Side-chain swaps in a nanobody against ribosomal protein bL21

The target, large ribosomal subunit protein bL21 from the Patescibacteria group: MANTQAVIELSGHQHLVSKDDTFSVDQHLDLEVGKTFTTDQVLLVIEDDKATVGTPLVKGASVTLKVEELGKGKKIDISRFKAKSRYRRRKGHRQPQTKLTVTKISLK

The starting binder, a nanobody: EVQLQASGGGLVQAGGSLRLSCAASGSISEIISMAWYRQSPGKERELVAKSVYRRDFPADSVKGRFTISNDAAKNTVDLQMNSLKPEDTAVYYCNALVRNRDRSSNGVDDVWGQGTQVTVSS

Predicted starting complex, target first:
Amino acid sequence: MANTQAVIELSGHQHLVSKDDTFSVDQHLDLEVGKTFTTDQVLLVIEDDKATVGTPLVKGASVTLKVEELGKGKKIDISRFKAKSRYRRRKGHRQPQTKLTVTKISLK
Amino acid sequence: EVQLQASGGGLVQAGGSLRLSCAASGSISEIISMAWYRQSPGKERELVAKSVYRRDFPADSVKGRFTISNDAAKNTVDLQMNSLKPEDTAVYYCNALVRNRDRSSNGVDDVWGQGTQVTVSS
């Protein structure tokens, strides 16, 4: 009905999310593509002109996420890292990333 | 990067008042919330009051005694503490949730200031 947003903590990072948002986290999750999971690490819920604040977590709140993709994430570009006797190749690092879609924001 | 500076703590007698101030500085794009938390020895850090897009949300334990106020031009949030009790003795911490679109489109930074001691004597 109304636009509901939540600030969640996932894998050490915070995200402002709404239902149907798709975003990536810099971490692999032990889940299969297509699976959903629910997190209770909700710091804040914002509903139009109202807010439910956590102390630090919002009790009874949860966010359900669907795993869309598992795999190589964005390359970290370290091209300033010329071949100055370092063992690294000139290409960037790849970090594991998981692409997630917010399917539900629940507030009891 | 966003930094928070808290000030205004000190020693006060029961029944007295104090005003804490927290200023956010740095590369601030959008503040979602600013809040005051406190931590007493041996206890978990707890919310005292939060301002979400400048709407006030005091904790039940301090309703009627503490008031949070905002100055958007200075990116500050103040906590006016009245009718202080010895159980309000704690280290008070300022916190902000700030959008960080440089990290990701949904990115939020959870920023904490240094604590300021409030001591309420009997």

Residues are numbered sequentially along each chain, without an antibody numbering scheme. The site is mostly strand and has two parts. The binder's CDR3 runs beside target Q14, H15 and L16, reaching target V7, D21 and F23 as well. Its CDR2 and framework L47 cover the target stretch from L44 to T55, which includes a loop at D48 and D49. All structures and outcomes here come from computational prediction, and real binding may differ. The starting binder serves as the initial running best.

F57Y+N106Y vs. the running best: predicted advantage to the running best. Binder Y57 keeps the phenylalanine's contacts with target A51 and V53 and adds a hydrogen bond to the A51 backbone. Binder Y106 still pairs backbone to backbone with target L16, but loses the asparagine's other hydrogen bonds, to the L16 backbone and to D21. Binder R99 and R103 also let go of target L16 and Q14. The CDR3 losses look the likelier cause, though the pair alone cannot show it.

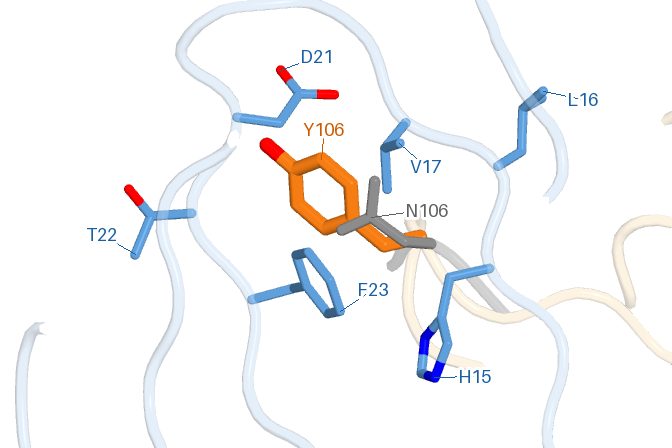
N106Y near target L16, D21 and F23, with the old side chain gray, the new one orange and target residues blue. Only one of the repeated predictions is pictured each time, with dashes for its possible hydrogen bonds; the text goes by what most predictions agree on, which may be fewer bonds.

Flag on I32Y+V52L: possible large loss of predicted affinity. The variant cannot be placed on the target with any confidence. In the running best, binder V52 sits against target L44, I46 and A51, while I32 in CDR1 grazes target V7, L16, L44 and I46. Both swaps add bulk over this hydrophobic surface, so crowding is plausible at either position.

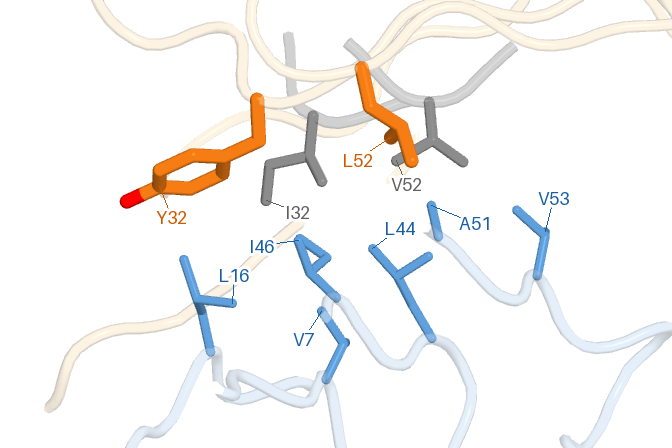
I32Y and V52L with target V7, L16, L44, I46 and A51.

Predicted binding after V52R+R103G: much reduced, tentatively. No reliable complex emerges. Arginine at binder position 52 brings a long, charged chain to the nonpolar patch that valine covers, and glycine at 103 removes the side chain that bonds to the target's Q14 backbone. Burying a charge is generally expensive, but the two effects are not separated here.

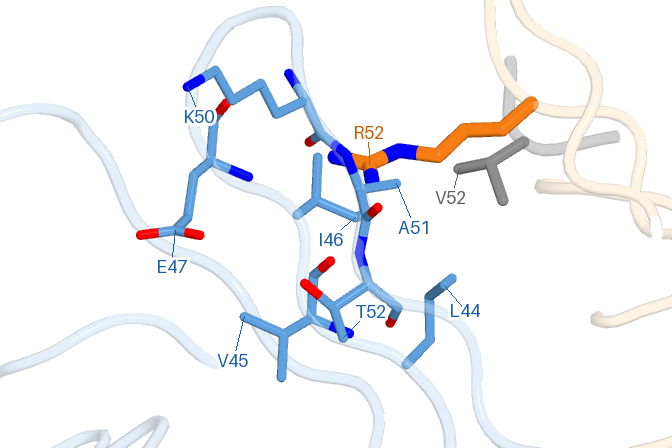
V52R, laid onto the earlier design's pose, near target L44, I46 and A51.

R55Q, logged against the running best, is predicted to be about equivalent. Binder R55 hydrogen-bonds to the backbone of target D48 and D49. Glutamine bonds to the backbone of D49 and A51 instead and stays against target K50, while binder V52 loses touch with target I46. A neutral donor apparently serves this loop about as well as a charged one. The swap is not kept.

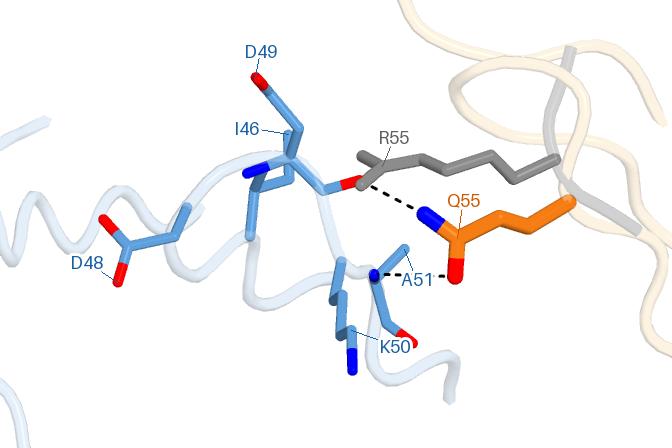
R55Q beside target D48, D49, K50 and A51.

V108T vs. the running best: large predicted advantage to the running best. The variant has no dependable binding geometry. Binder V108 pairs its backbone with target Q14 and rests against Q14, H15 and L16. Threonine has nearly the same shape, with a hydroxyl in place of a methyl, which suggests that this spot needs a nonpolar side chain.

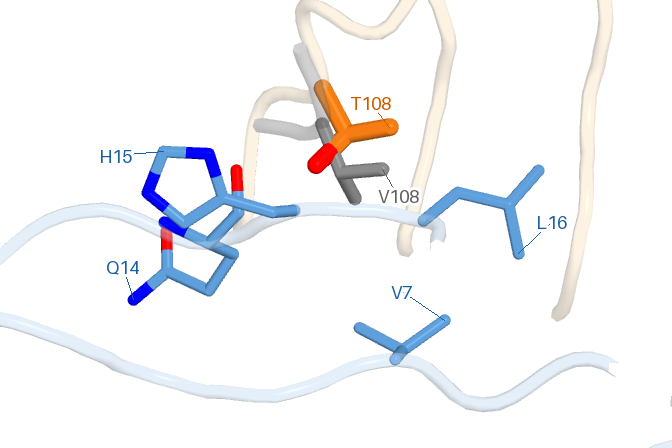
V108T, laid onto the earlier design's pose, with target V7, Q14, H15 and L16.

Flag on N106I: possible large drop in predicted affinity. Binder I106 touches target H15 and F23, but all of the asparagine's hydrogen bonds to target L16 and D21 are gone, including the backbone pairing. With the tyrosine result, this suggests that the small amide fastens CDR3 to the strand in a way that hydrophobic contact does not replace.

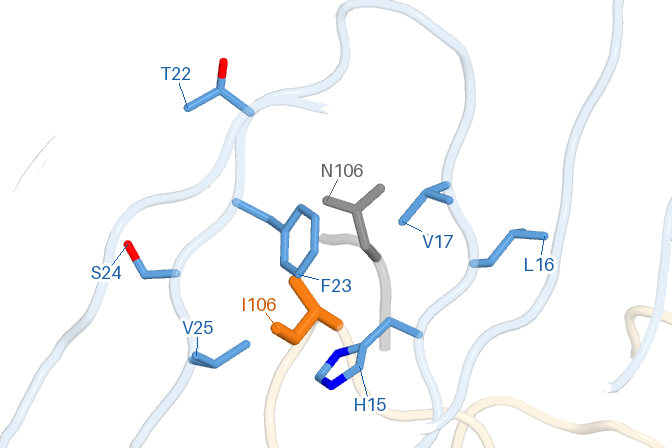
N106I near target H15, L16 and F23.

Modelled binding after R55Y+D109G: sharply reduced, tentatively. The prediction settles on no trustworthy arrangement. Tyrosine puts a rigid ring where binder R55 reaches the backbone of the target's D48 and D49 loop. Binder D109 only brushes target Q14, but glycine there could loosen CDR3 right beside V108. Either swap may be responsible.

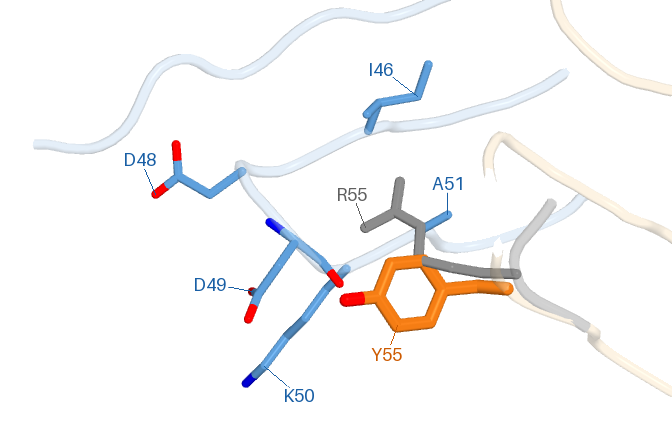
R55Y, laid onto the earlier design's pose, beside target D48, D49 and K50.

V52I goes down as worse than the running best in predicted binding. Binder I52 still meets target L44 and I46 but trades A51 for V53, and binder R103 loses its bond to the target's Q14 backbone. The chemistry stays hydrophobic, so the extra carbon probably disturbs a close fit. That reading also agrees with the variants carrying leucine and arginine here.

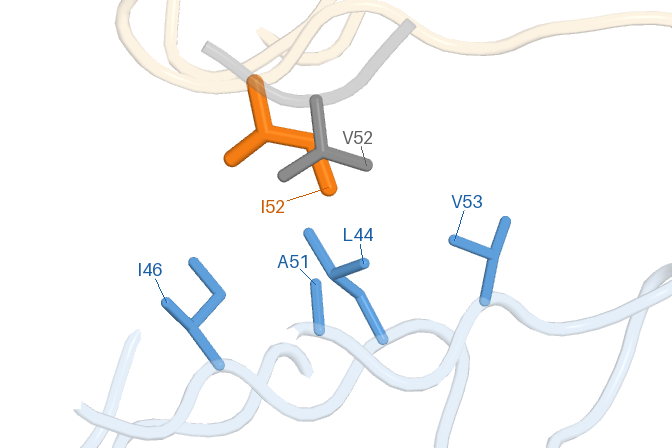
V52I among target L44, I46, A51 and V53.

K50V+R103H vs. the running best: the prediction favors the running best. Shortening binder K50 to valine nearly removes its contact with target V53. Binder H103 gives up the arginine's bond to target Q14 for contact with H13 and backbone pairing with D26, and binder S104 picks up target H15, S24 and V25. Meanwhile binder R99 and D110 leave target L16 and Q14. The new contacts seem not to repay those they displace.

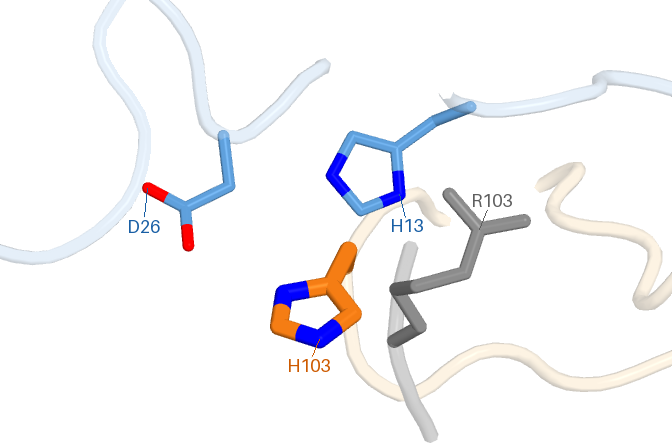
R103H with target H13 and D26, the old binder laid onto the new pose.

Flag on F57Y: possible gain in predicted affinity. The binder's ring stays against target A51 and V53 and now touches target K50, while the new hydroxyl can account for a hydrogen bond to the A51 backbone. Tyrosine suits a strand that offers both nonpolar side chains and a free backbone partner. The result also points to N106Y as the liability in the earlier pair. This variant becomes the running best.

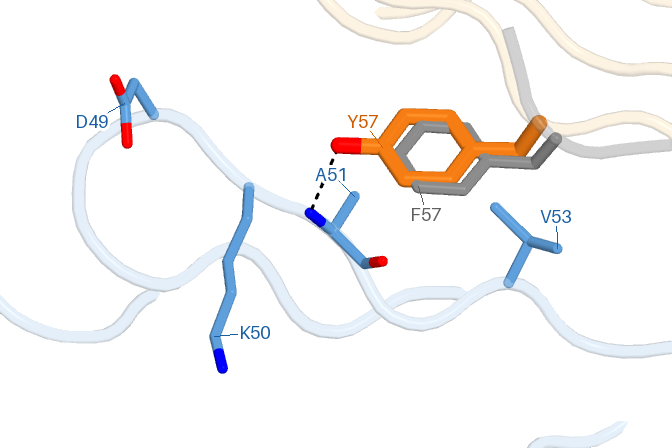
F57Y beside target K50, A51 and V53.

Expected binding after L97F+V108A: greatly reduced, tentatively. The complex is too uncertain for contacts to be read. Phenylalanine enlarges the binder residue facing target V7, and alanine strips the branches that binder V108 lays against target Q14, H15 and L16. The sensitivity to threonine makes position 108 a suspect, without clearing 97.

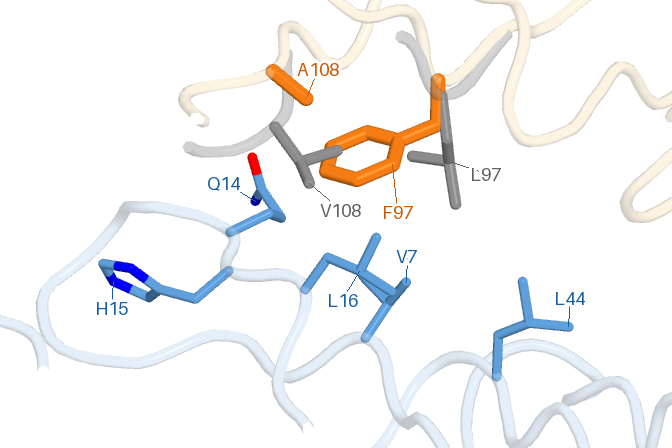
L97F and V108A, laid onto the earlier design's pose, with target V7, Q14, H15 and L16.

S104G is logged as roughly equivalent to the running best in predicted binding. Neither serine nor glycine at this binder position holds a steady contact with the target. Neighboring binder R103 gains a hydrogen bond to target H13, to no evident benefit. The swap is not carried forward.

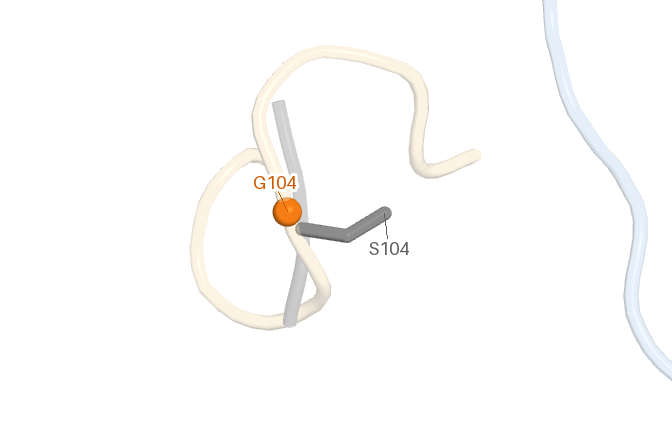
S104G, with no target residue close enough to be drawn.

L97F+D102R vs. the running best: predicted advantage to the variant. Binder F97 keeps the leucine's contact with target V7 and extends to L43, plausibly covering more hydrophobic surface. Binder position 102 has no lasting target contact before or after, although its charge reversal could matter at a distance, so the credit stays with the pair. Since F97 is tolerated here, V108A probably drove the earlier collapse. Both swaps enter the running best.

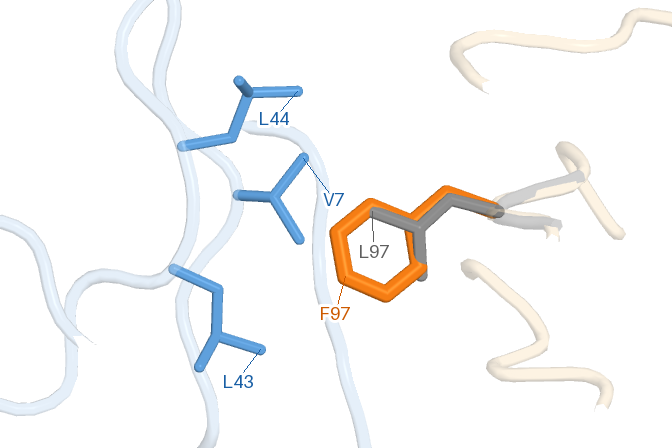
L97F near target V7, L43 and L44.

Flag on G107F+V108I: possible loss of predicted affinity. Binder F107 reaches target H13, where glycine only skimmed Q14. Binder I108 keeps the backbone pairing with target Q14 and gains V7, but loses L16, as does binder R99. The added bulk may push CDR3 off L16, though which swap does so is unresolved.

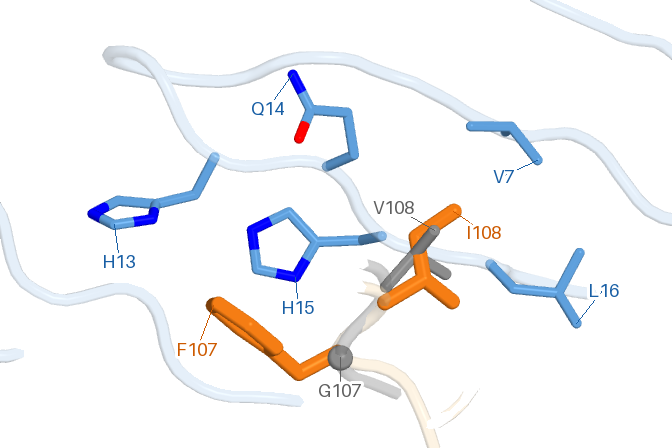
G107F and V108I with target V7, H13, Q14, H15 and L16.

Computed binding after G107A+D110E: about unchanged, tentatively. Binder A107 is as marginal to target Q14 as glycine is. The longer E110 keeps the aspartate's charge but makes only faint contact with Q14, against which D110 rests. The running best stands.

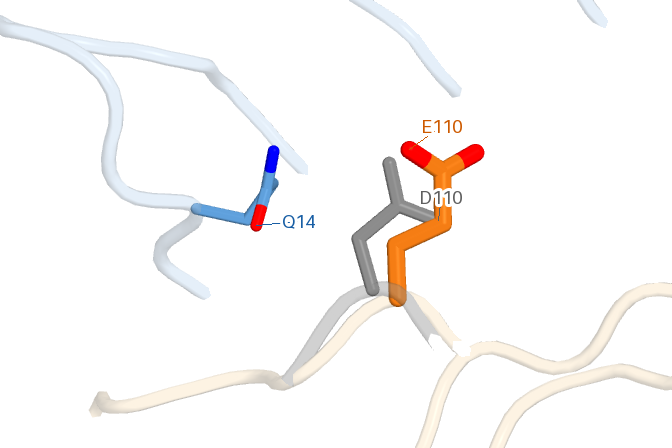
D110E beside target Q14.

D56L+D110E, set against the running best, comes out about equivalent in predicted binding. Binder position 56 stays clear of the target as either residue, and E110 again loosens the contact with target Q14. Binder R55 gains a bond to the target's D48 backbone and contact with target K50. Small gains and losses may cancel, and this pair is not adopted.

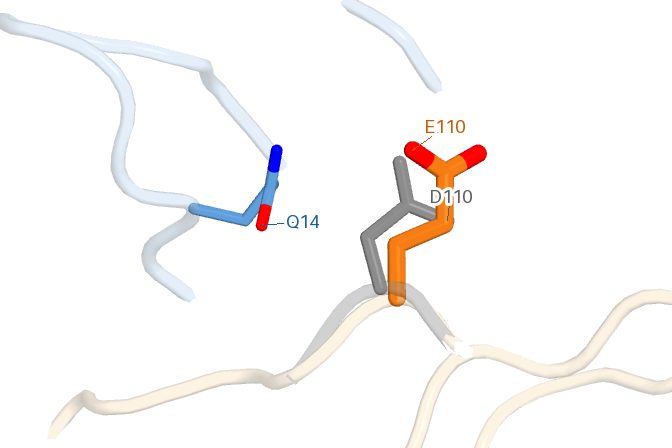
D110E next to target Q14.

D56L+G107A vs. the running best: the predicted advantage goes to the variant. Binder L56 has no steady target contact and A107 still only grazes target Q14. Binder R55 again picks up the target's D48 backbone and K50, this time releasing its bond to the D49 backbone. Direct contacts do not explain the gain. Removing a negative charge near the target's acidic loop may help, and alanine may stiffen CDR3. Each swap only tied when paired with D110E, so glutamate may have masked a benefit, or the two may be needed together. Both join the running best.

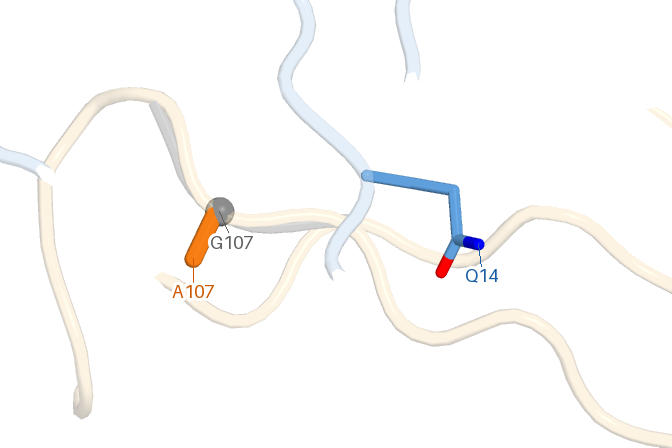
G107A beside target Q14.

Flag on S33I+Y57F: possible large loss of predicted affinity. Binder I33 presses against target L44 and V53, where serine hardly meets L44. Binder F57 lacks the hydrogen bond to the target's A51 backbone and moves from A51 and V53 to D49 and K50. Binder K50 and F97 gain target A51 and L44, but binder L47, V52 and R55 lose target T55, L44 and K50, respectively. Losing the hydroxyl probably costs something, given the F57Y result, and isoleucine may also wedge CDR2 out of position.

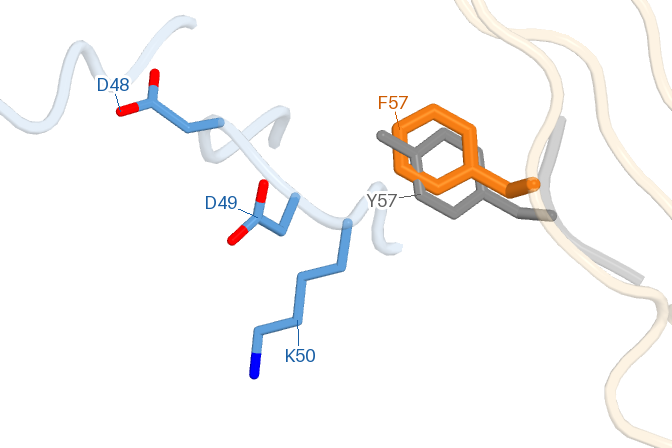
Y57F with target D48, D49 and K50, the old binder laid onto the new pose.

Predicted binding after I32Q+V108A: much reduced, tentatively. No credible placement on the target remains. Binder I32 lies against target V7 and L16 in the running best, and glutamine makes that contact polar. Alanine at 108 again withdraws nonpolar bulk near target L16. Because V108A is already suspect, the variant says little about glutamine alone.

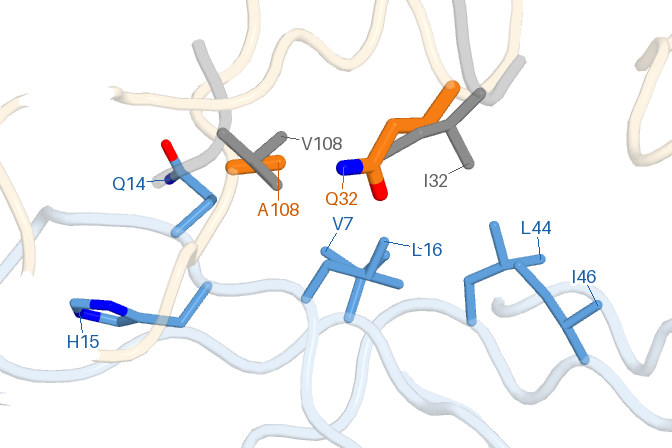
I32Q and V108A, laid onto the earlier design's pose, with target V7, Q14, H15 and L16.

The overall best carries D56L+F57Y+L97F+D102R+G107A. It is predicted to bind far better than the starting nanobody, with a confidently modelled interface.

Its sequence: EVQLQASGGGLVQAGGSLRLSCAASGSISEIISMAWYRQSPGKERELVAKSVYRRLYPADSVKGRFTISNDAAKNTVDLQMNSLKPEDTAVYYCNAFVRNRRRSSNAVDDVWGQGTQVTVSS

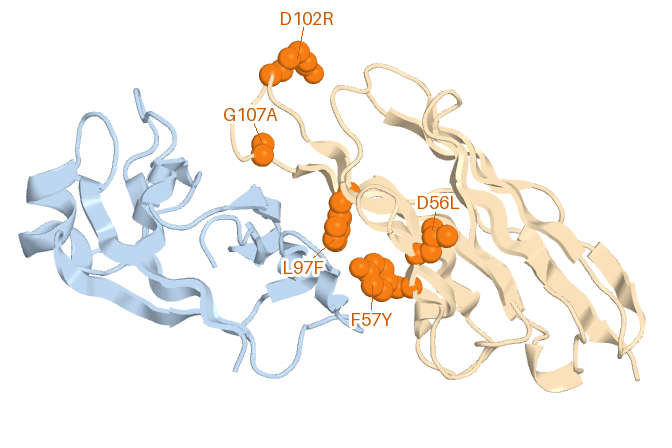
The whole final complex, with the target pale blue, the binder pale orange and the side chains that differ from the start as orange spheres.

For this target, the predictions favor a CDR3 that pairs its backbone with target Q14 and L16. Binder position 106 does best as asparagine, whose small amide supports hydrogen bonds to target L16 and D21, and 108 as valine, nonpolar and modest in size. Next to them, the favored design covers target V7, L16 and L43 with binder I32 and F97.

In CDR2, the predictions favor valine at 52 against target L44, I46 and A51, and tyrosine at 57 to cover target A51 and V53 while bonding to the backbone. Position 55 appears to need a flexible hydrogen-bond donor for the target's D48 and D49 loop, either arginine or glutamine. Binder L56, R102 and A107 belong to the favored design, but their individual contributions are unknown. The predictions argue against anything larger than valine at 52, bulky replacements at 106, and a polar or smaller residue at 108. On weaker evidence from paired swaps, they also discourage added bulk at 32, 33 and 108, and a large ring at 55 or 107.